Minibinder variants against a DUF1257 domain-containing protein from Oscillospiraceae

Target sequence: MSHLSKVQVAIRDIDVLGEALRAIGLRRIGEVAENYEFADTFNQCDVIAVNAVNRVMAFKFVDGEAELHSNLEPGDFEKTRDELLQKYAVLLLRKTVEQEGKFQVQEQETLPDGTVRIKVGRWV

Starting binder sequence: MYLIELEFEIVIPSDGGRPRFRVFLIDPSSDDDDDDEEEEEEKDMMEFMEKVREAVAGEVRRRRR

Predicted complex (target, then binder):
Amino acid sequence: MSHLSKVQVAIRDIDVLGEALRAIGLRRIGEVAENYEFADTFNQCDVIAVNAVNRVMAFKFVDGEAELHSNLEPGDFEKTRDELLQKYAVLLLRKTVEQEGKFQVQEQETLPDGTVRIKVGRWV
Amino acid sequence: MYLIELEFEIVIPSDGGRPRFRVFLIDPSSDDDDDDEEEEEEKDMMEFMEKVREAVAGEVRRRRR
């Protein structure tokens, strides 16, 4: 059964997106084969990644934010999207702390409900 | 010597909604009232918090220790 999802996501940093994709187990590729379903849509995207069963998450940047296109099945799509967004936010926070150079990550933990908690600060 | 900090939560809502990015400012606590240097550190922290909030489109909340 074929299904193409399209959603807007608050992703702006393409390097952090790449790190987040790798962290959740997706592999970036340059293009899908022309006979792959929705190939025209996926191959117009700026970032294309596949999961272990060769289903696609692809990102097209429009006005500095991402349109996410995917043929993952319903359920799997939302789960993967949410894991990606969480990892992206964690990685972007850590990058911002490092780039500003004023503070350090003091703690990072994942709570039992899956929430990631990060403390950032410095000793004075 | 003391720690000045922000606490960030990347939240998975229990009702199945989308993950959210929330930022909590942890107010420093002190038994003495010499707050001038603590106030300057809070200003630095607030400026940093604003940069993070804009970058990740997060919400700002306060949390007491």
């Amino acid at each position: 059964m074929s299904h193409l999802s399209k959603v807007q996501v608050a992703i702006r940093d393409i390097d952090v997106l790449g790190e987040a994709l790798r962290a959740i187990g997706l592999r970036r590729i340059g293009e899908v084969a022309e006979n792959y379903e929705f190939a025209d849509t996926f191959n117009q995207c700026d970032v294309i990644a596949v999961n272990a069963v060769n289903r696609v998450m692809a990102f097209k940047f429009v006005d500095g934010e991402a349109e996410l296109h995917s043929n993952l099945e319903p359920g799997d799509f939302e789960k993967t999207r949410d894991e990606l967004l969480q990892k992206y936010a964690v990685l972007l926070l850590r990058k911002t702390v490092e780039q500003e150079g004023k503070f350090q990550v003091q703690e990072q933990e994942t709570l039992p409900d899956g929430t990631v908690r990060i403390k950032v600060g410095r000793w004075v | 010597m003391y720690l000045i900090e922000l606490e960030f939560e990347i939240v998975i809502p229990s009702d199945g909604g989308r993950p959210r990015f929330r930022v909590f400012l942890i107010d420093p606590s002190s038994d003495d009232d010499d707050d001038d240097e603590e106030e300057e550190e809070e200003k630095d922290m607030m400026e940093f918090m604003e940069k993070v909030r804009e970058a990740v489109a997060g919400e700002v909340r306060r949390r007491r220790r």

All structures and effects of sequence changes described here were inferred from computational predictions, not measured.

1. Under I to L at position 4, E to D at 9 and V to L at 56, predicted binding was better than for the starting binder. L4 kept its backbone pairing with target R122 and its packing on V124. In the binder's first strand, D9 added a salt bridge to target R117, while the longer helix residue L56 reached target A89 as well as L92. Either addition may have helped, and this variant became the parent.

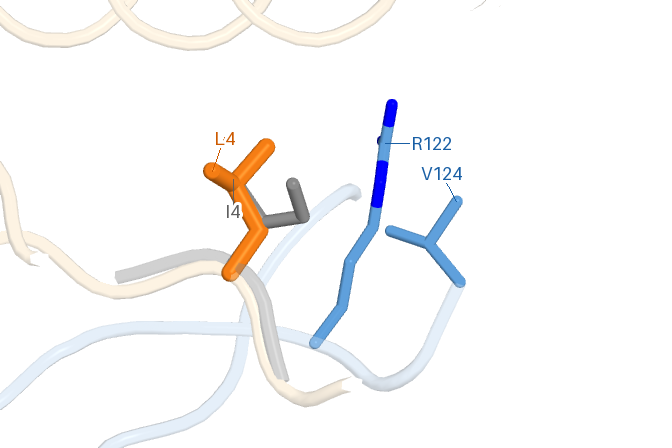
I to L at position 4 beside target R122 and V124, with the old side chain gray, the new one orange and target residues blue. Dashes in these pictures mark polar contacts in a single prediction; some don't hold up in repeat predictions, and the text doesn't count them.

2. What Y to W at position 2, E to S at 5 and E to D at 41 produced was weaker predicted binding. In the parent, Y2 and E41 lay against target V124, E41 formed a salt bridge with target R122, and E5 rested on target Q106 and K119. The variant could not be placed reliably, so its contacts offered no explanation.

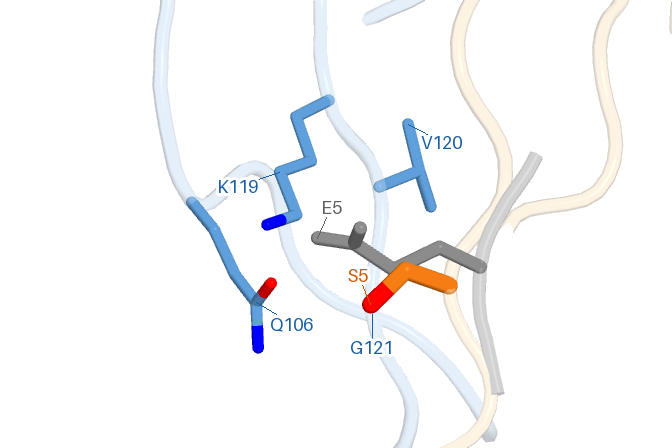
E to S at position 5, with target Q106, K119, V120 and G121.

3. With the parent as the baseline, F to L at position 8 and I to M at 10 lowered predicted affinity. The binder's strand slid by two residues: position 8 paired with target V116 instead of I118, taking over the former place of I10 against target A89 and V90. M10 moved on to target D82 and L85. The original side chains may have helped hold the strand in register.

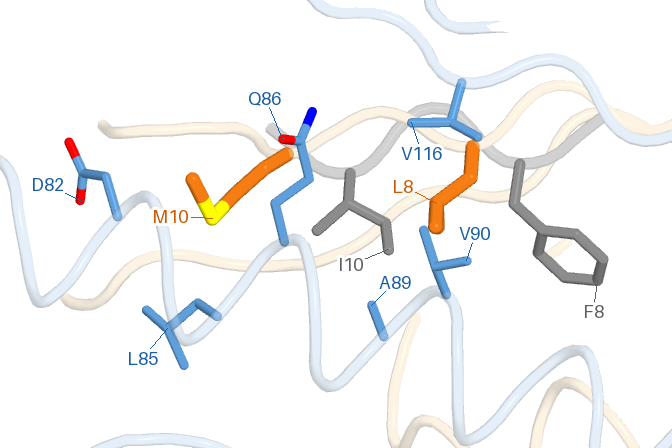
I to M at position 10 and F to L at 8, with the old binder laid onto the new pose near target D82, L85, Q86, A89, V90 and V116.

4. Judged against the parent, I to P at position 12, P to K at 13 and A to G at 57 conferred greatly improved predicted binding. I12 had packed on target D82 and Q86, whereas P12 lay against target G114 and T115. K13 and G57 made little or no contact, but binder S14 and G16 gained hydrogen bonds to target D82 and R81. Moving the rigid proline may have reshaped this loop favorably. All three changes passed into the new parent.

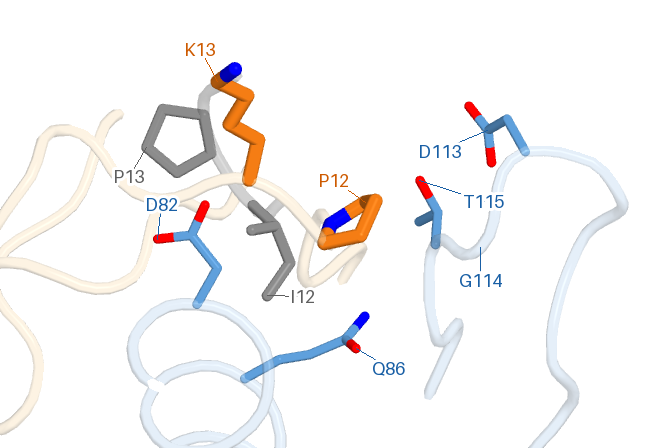
I to P at position 12 and P to K at 13, with target D82, Q86, D113, G114 and T115.

5. Under L to R at position 4 and E to K at 5, predicted binding was essentially unaffected. Position 4 only grazed target G121 and R122 with either side chain, and K5 lost the packing of E5 on target K119. This end of the strand seemed to tolerate positive charge, but the parent was retained.

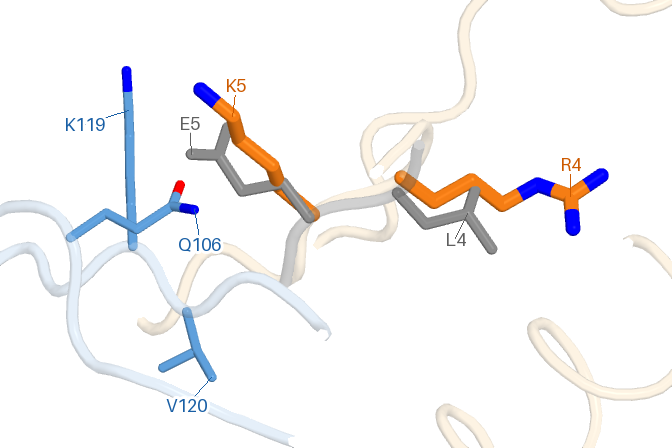
E to K at position 5 and L to R at 4, with target Q106, K119 and V120.

6. Changing E to D at position 5, F to L at 8 and E to A at 41 produced weaker modelled binding. D5 traded target K119 for F103, V120 and a salt bridge with R122, and the backbone of A41 hydrogen-bonded to that same arginine. L8 stayed in register this time and kept target L93, but no longer reached V120. Leucine may have underfilled the hydrophobic space between the target's helix and strand.

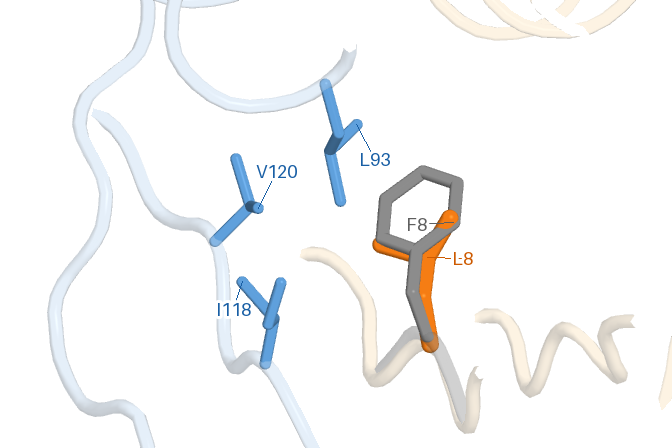
F to L at position 8, with target L93, I118 and V120.

7. Relative to the parent, I to A at position 10, V to S at 11 and F to Y at 48 sharply lowered predicted affinity. The binder adopted another pose, in which neither A10 nor S11 held the target, whereas I10 had packed on target Q86, A89 and V90. Y48 hydrogen-bonded to target T96 and the L93 backbone but left E100 and F103. Losing a hydrophobic anchor and adding a hydroxyl to a largely nonpolar patch were both plausible causes.

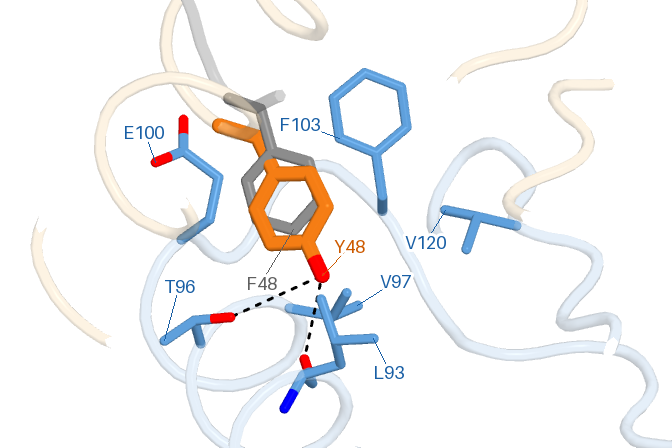
F to Y at position 48, with target L93, T96, V97, E100, F103 and V120.

8. Against the parent, L to A at position 3, D to Q at 9 and R to K at 65 conferred no real change in predicted binding. A3 lost contact with target V124, and the neutral Q9 stayed on target T115 without the salt bridge to R117. Position 65 made no lasting contact before or after. Neither lost interaction appeared essential.

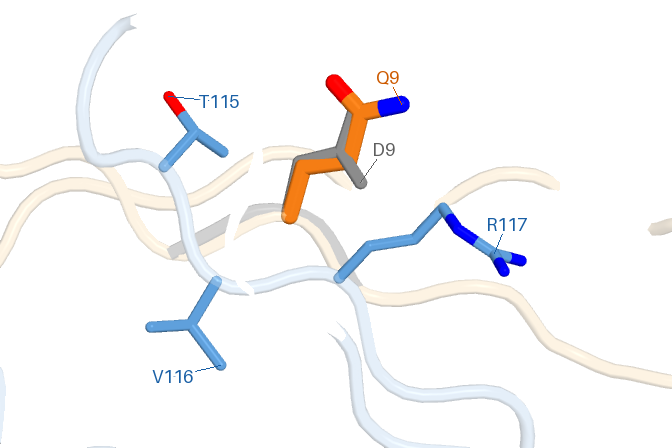
D to Q at position 9, with target T115, V116 and R117.

9. Under E to Q at position 7, R to M at 18 and M to Y at 45, predicted binding was worse. Q7 still lay on target R117 and K119 but had no charge for the R117 salt bridge. M18 added contact with target Y88, and Y45 with target G121. Binder S14 and G16 lost their hydrogen bonds to target D82 and R81, so a disturbed loop may have mattered alongside the missing charge.

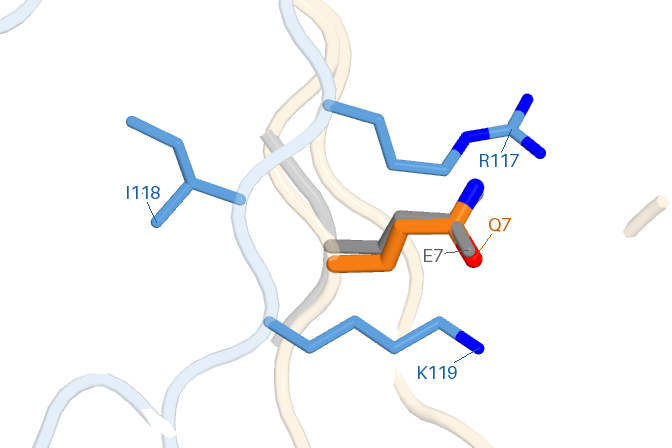
E to Q at position 7, with target R117, I118 and K119.

10. What E to D at position 7, M to Y at 45 and V to I at 52 produced was practically unaltered predicted binding. The shorter D7 kept target K119 but lost R117 and its salt bridge. In the helix, Y45 kept target F103, reached G121 and hydrogen-bonded to the R122 backbone, while I52 touched target T96 as well as L93. Gains and losses may have cancelled, or each may have been minor.

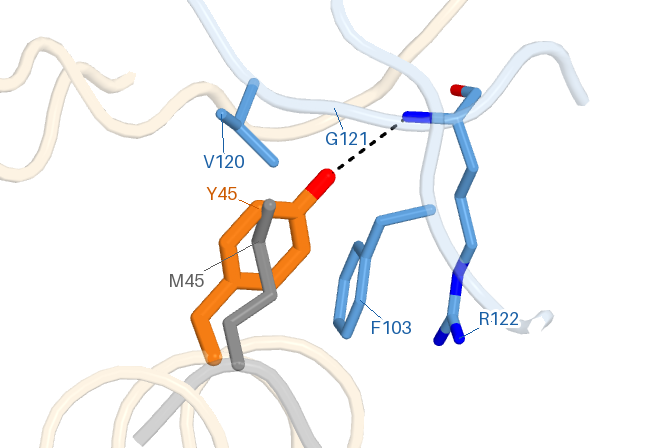
M to Y at position 45, with target F103, V120, G121 and R122.

11. With the parent as the baseline, L to N at position 6, F to W at 48 and K to R at 51 greatly lowered predicted affinity. N6 kept the backbone pairing with target V120, R51 kept the salt bridge to target E100, and W48 added target L93 and V120 to its neighbors. These contacts did not explain the drop. Crowding by tryptophan or a polar asparagine near the binder's core were possible reasons.

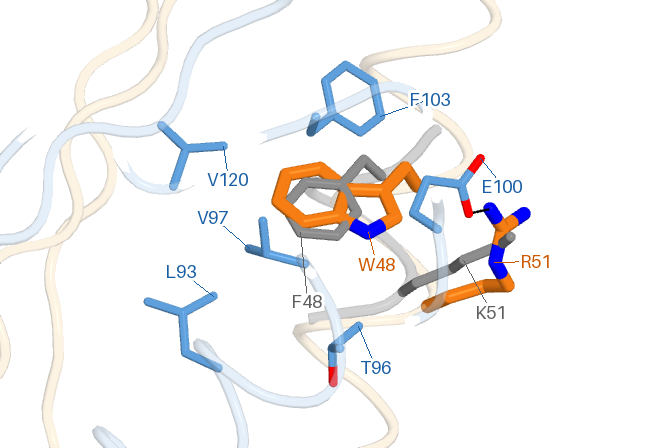
F to W at position 48 and K to R at 51, with target L93, T96, V97, E100, F103 and V120.

12. Judged against the parent, M to D at position 1, F to W at 8 and R to H at 18 conferred much diminished predicted binding. Position 1 remained marginal to the interface, and H18 lost the packing of R18 on target A10. W8 met the same target residues as phenylalanine, L93, I118 and V120. Its larger ring may have fitted poorly, though that change was not tested alone.

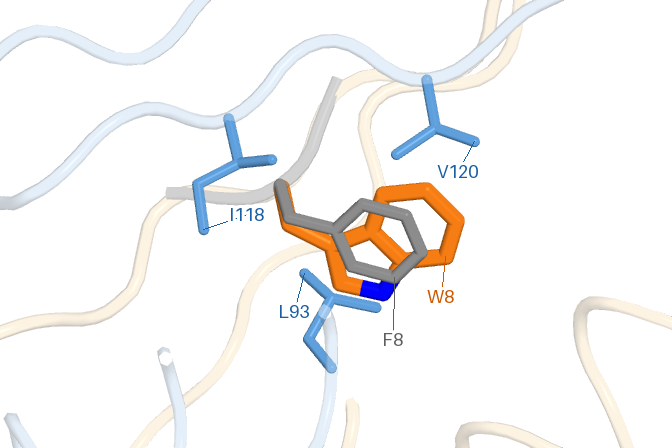
F to W at position 8, with target L93, I118 and V120.

13. Under D to N at position 9 and R to K at 65, modelled binding was about the same. N9 stayed on target T115, and K65 remained free of steady contact. Both D9's and E7's salt bridges to target R117 disappeared, suggesting that these charge pairs contributed little.

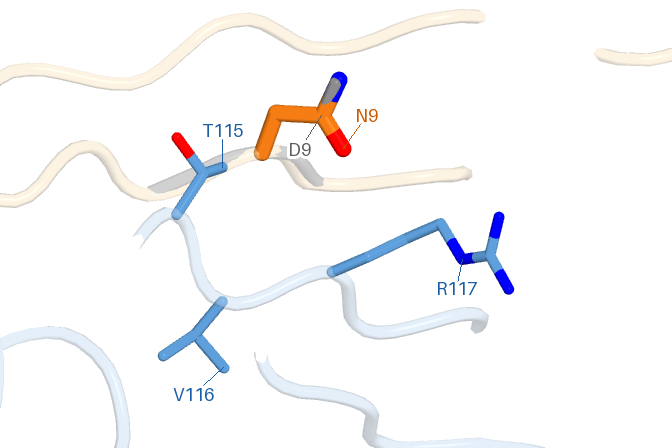
D to N at position 9, with target T115, V116 and R117.

14. Changing E to R at position 41 and A to F at 55 produced weaker predicted binding. R41 packed on target V124, which E41 had only brushed, and F55 extended from target L92 to T96. The added contacts did not account for the result, although a positive charge near target R122 or a bulky ring between the helices could have been unfavorable.

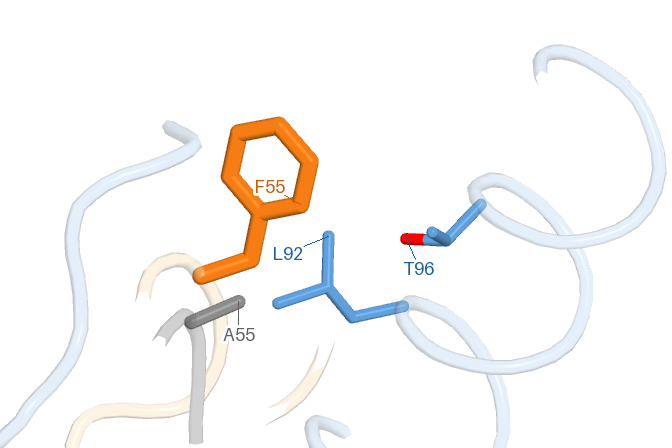
A to F at position 55, with target L92 and T96.

15. Relative to the parent, L to A at position 6 and P to G at 19 kept predicted affinity near baseline. A6 preserved the pairing with target V120, which runs through the backbone and evidently needed no large side chain. G19 gave up the proline's packing on target A89 and only skimmed L85, at little apparent cost.

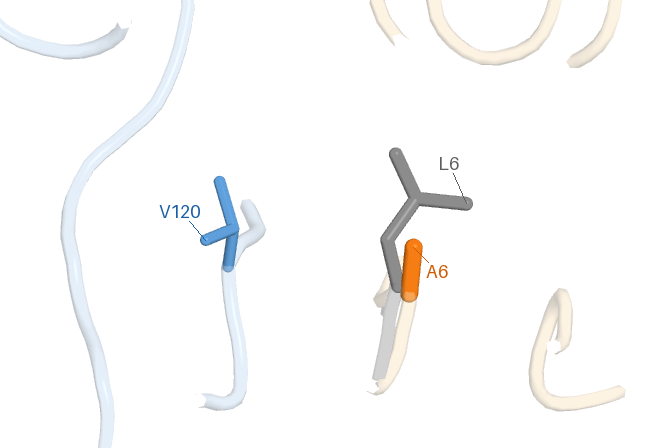
L to A at position 6, with target V120.

16. Against the parent, M to Y at position 45, E to A at 54 and L to M at 56 conferred no appreciable change in predicted binding. Y45 again reached past target F103 to G121 and R122, and A54 lost a faint contact with target R12. The flexible M56 added target L93 to A89 and L92. Broader contact here brought no evident benefit.

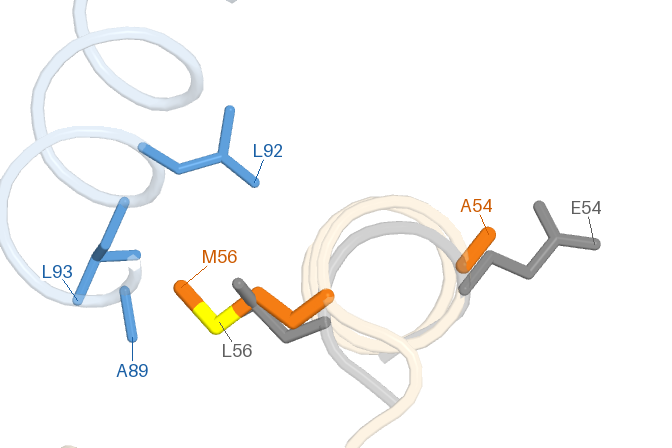
L to M at position 56 and E to A at 54, with target A89, L92 and L93.

17. Under Y to K at position 2 and F to L at 48, predicted binding was better. Where Y2 had only skirted the target's C-terminus, K2 packed on target W123 and hydrogen-bonded to Q106. L48 kept target V97 and E100 but released T96 and F103. Binder D44 now packed on target K102 and F103, and binder E47 gained a salt bridge to K102, perhaps because the smaller leucine let the helix settle differently. The pair was carried into the new parent.

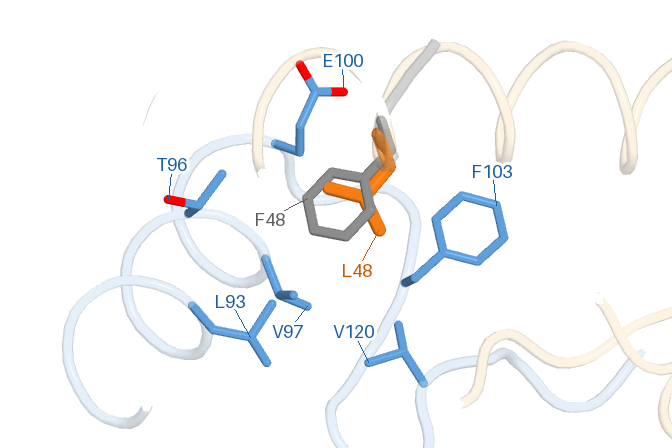
F to L at position 48, with target L93, T96, V97, E100, F103 and V120.

18. What L to F at position 3 and M to S at 45 produced was weaker predicted binding. F3 moved from target V124 to Q106, G121, R122 and W123. The small, polar S45 nearly lost target F103, and binder E41 lost its salt bridge to target R122. A looser hold by the helix may have outweighed the new aromatic packing.

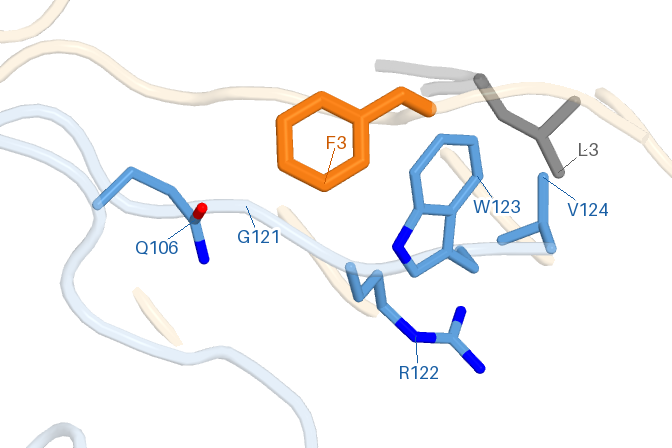
L to F at position 3, with target Q106, G121, R122, W123 and V124.

19. With the parent as the baseline, E to W at position 5, I to V at 10 and D to H at 44 left predicted affinity about level. W5 still lay on target K119. V10 lost target A89 but kept Q86, V90 and its backbone hydrogen bonds, so a smaller branched side chain seemed sufficient. H44 stayed on target K102 and F103 without the aspartate's salt bridges to K102 and R122. The parent was retained.

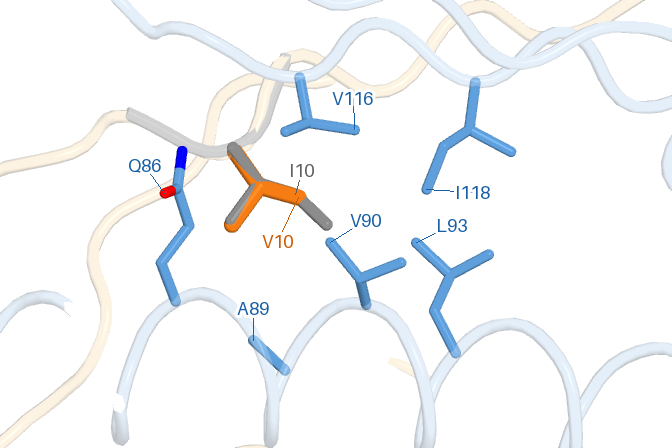
I to V at position 10, with target Q86, A89, V90, L93, V116 and I118.

The best design overall was variant 17, which also carried the changes from variants 1 and 4. Its interface was modelled with confidence, and its predicted binding was far better than that of the starting binder.

Final binder sequence: MKLLELEFDIVPKSDGGRPRFRVFLIDPSSDDDDDDEEEEEEKDMMELMEKVREALGGEVRRRRR

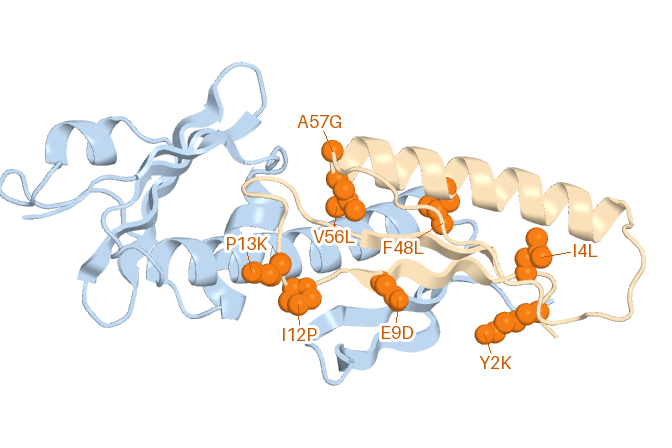
The whole final complex, with the target pale blue, the binder pale orange and side chains that differ from the start as orange spheres.

The predictions favored a binder strand paired through positions 6, 8 and 10 with target V120, I118 and V116. They favored phenylalanine at 8, against target L93 and V120, and isoleucine or valine at 10, against target V90. The largest gain came with proline at 12, lysine at 13 and glycine at 57, when the binder's loop formed hydrogen bonds to target R81 and D82.

On the binder's helix, the predictions favored methionine or tyrosine at 45 against target F103, leucine at 48 (introduced with lysine at 2), and aliphatic side chains at 52 and 56 against the target's A89 to T96 stretch. Acidic residues at 41, 44 and 47 complemented target R122 and K102, although the salt bridges from positions 7, 9 and 44 seemed dispensable.

Changes to avoid, each seen only alongside others, included leucine or tryptophan at 8, alanine or methionine at 10, serine at 45, tyrosine or tryptophan at 48, and phenylalanine at 55. Overall, the predictions favored well-sized hydrophobic side chains on a strand held in register over simply touching more of the target.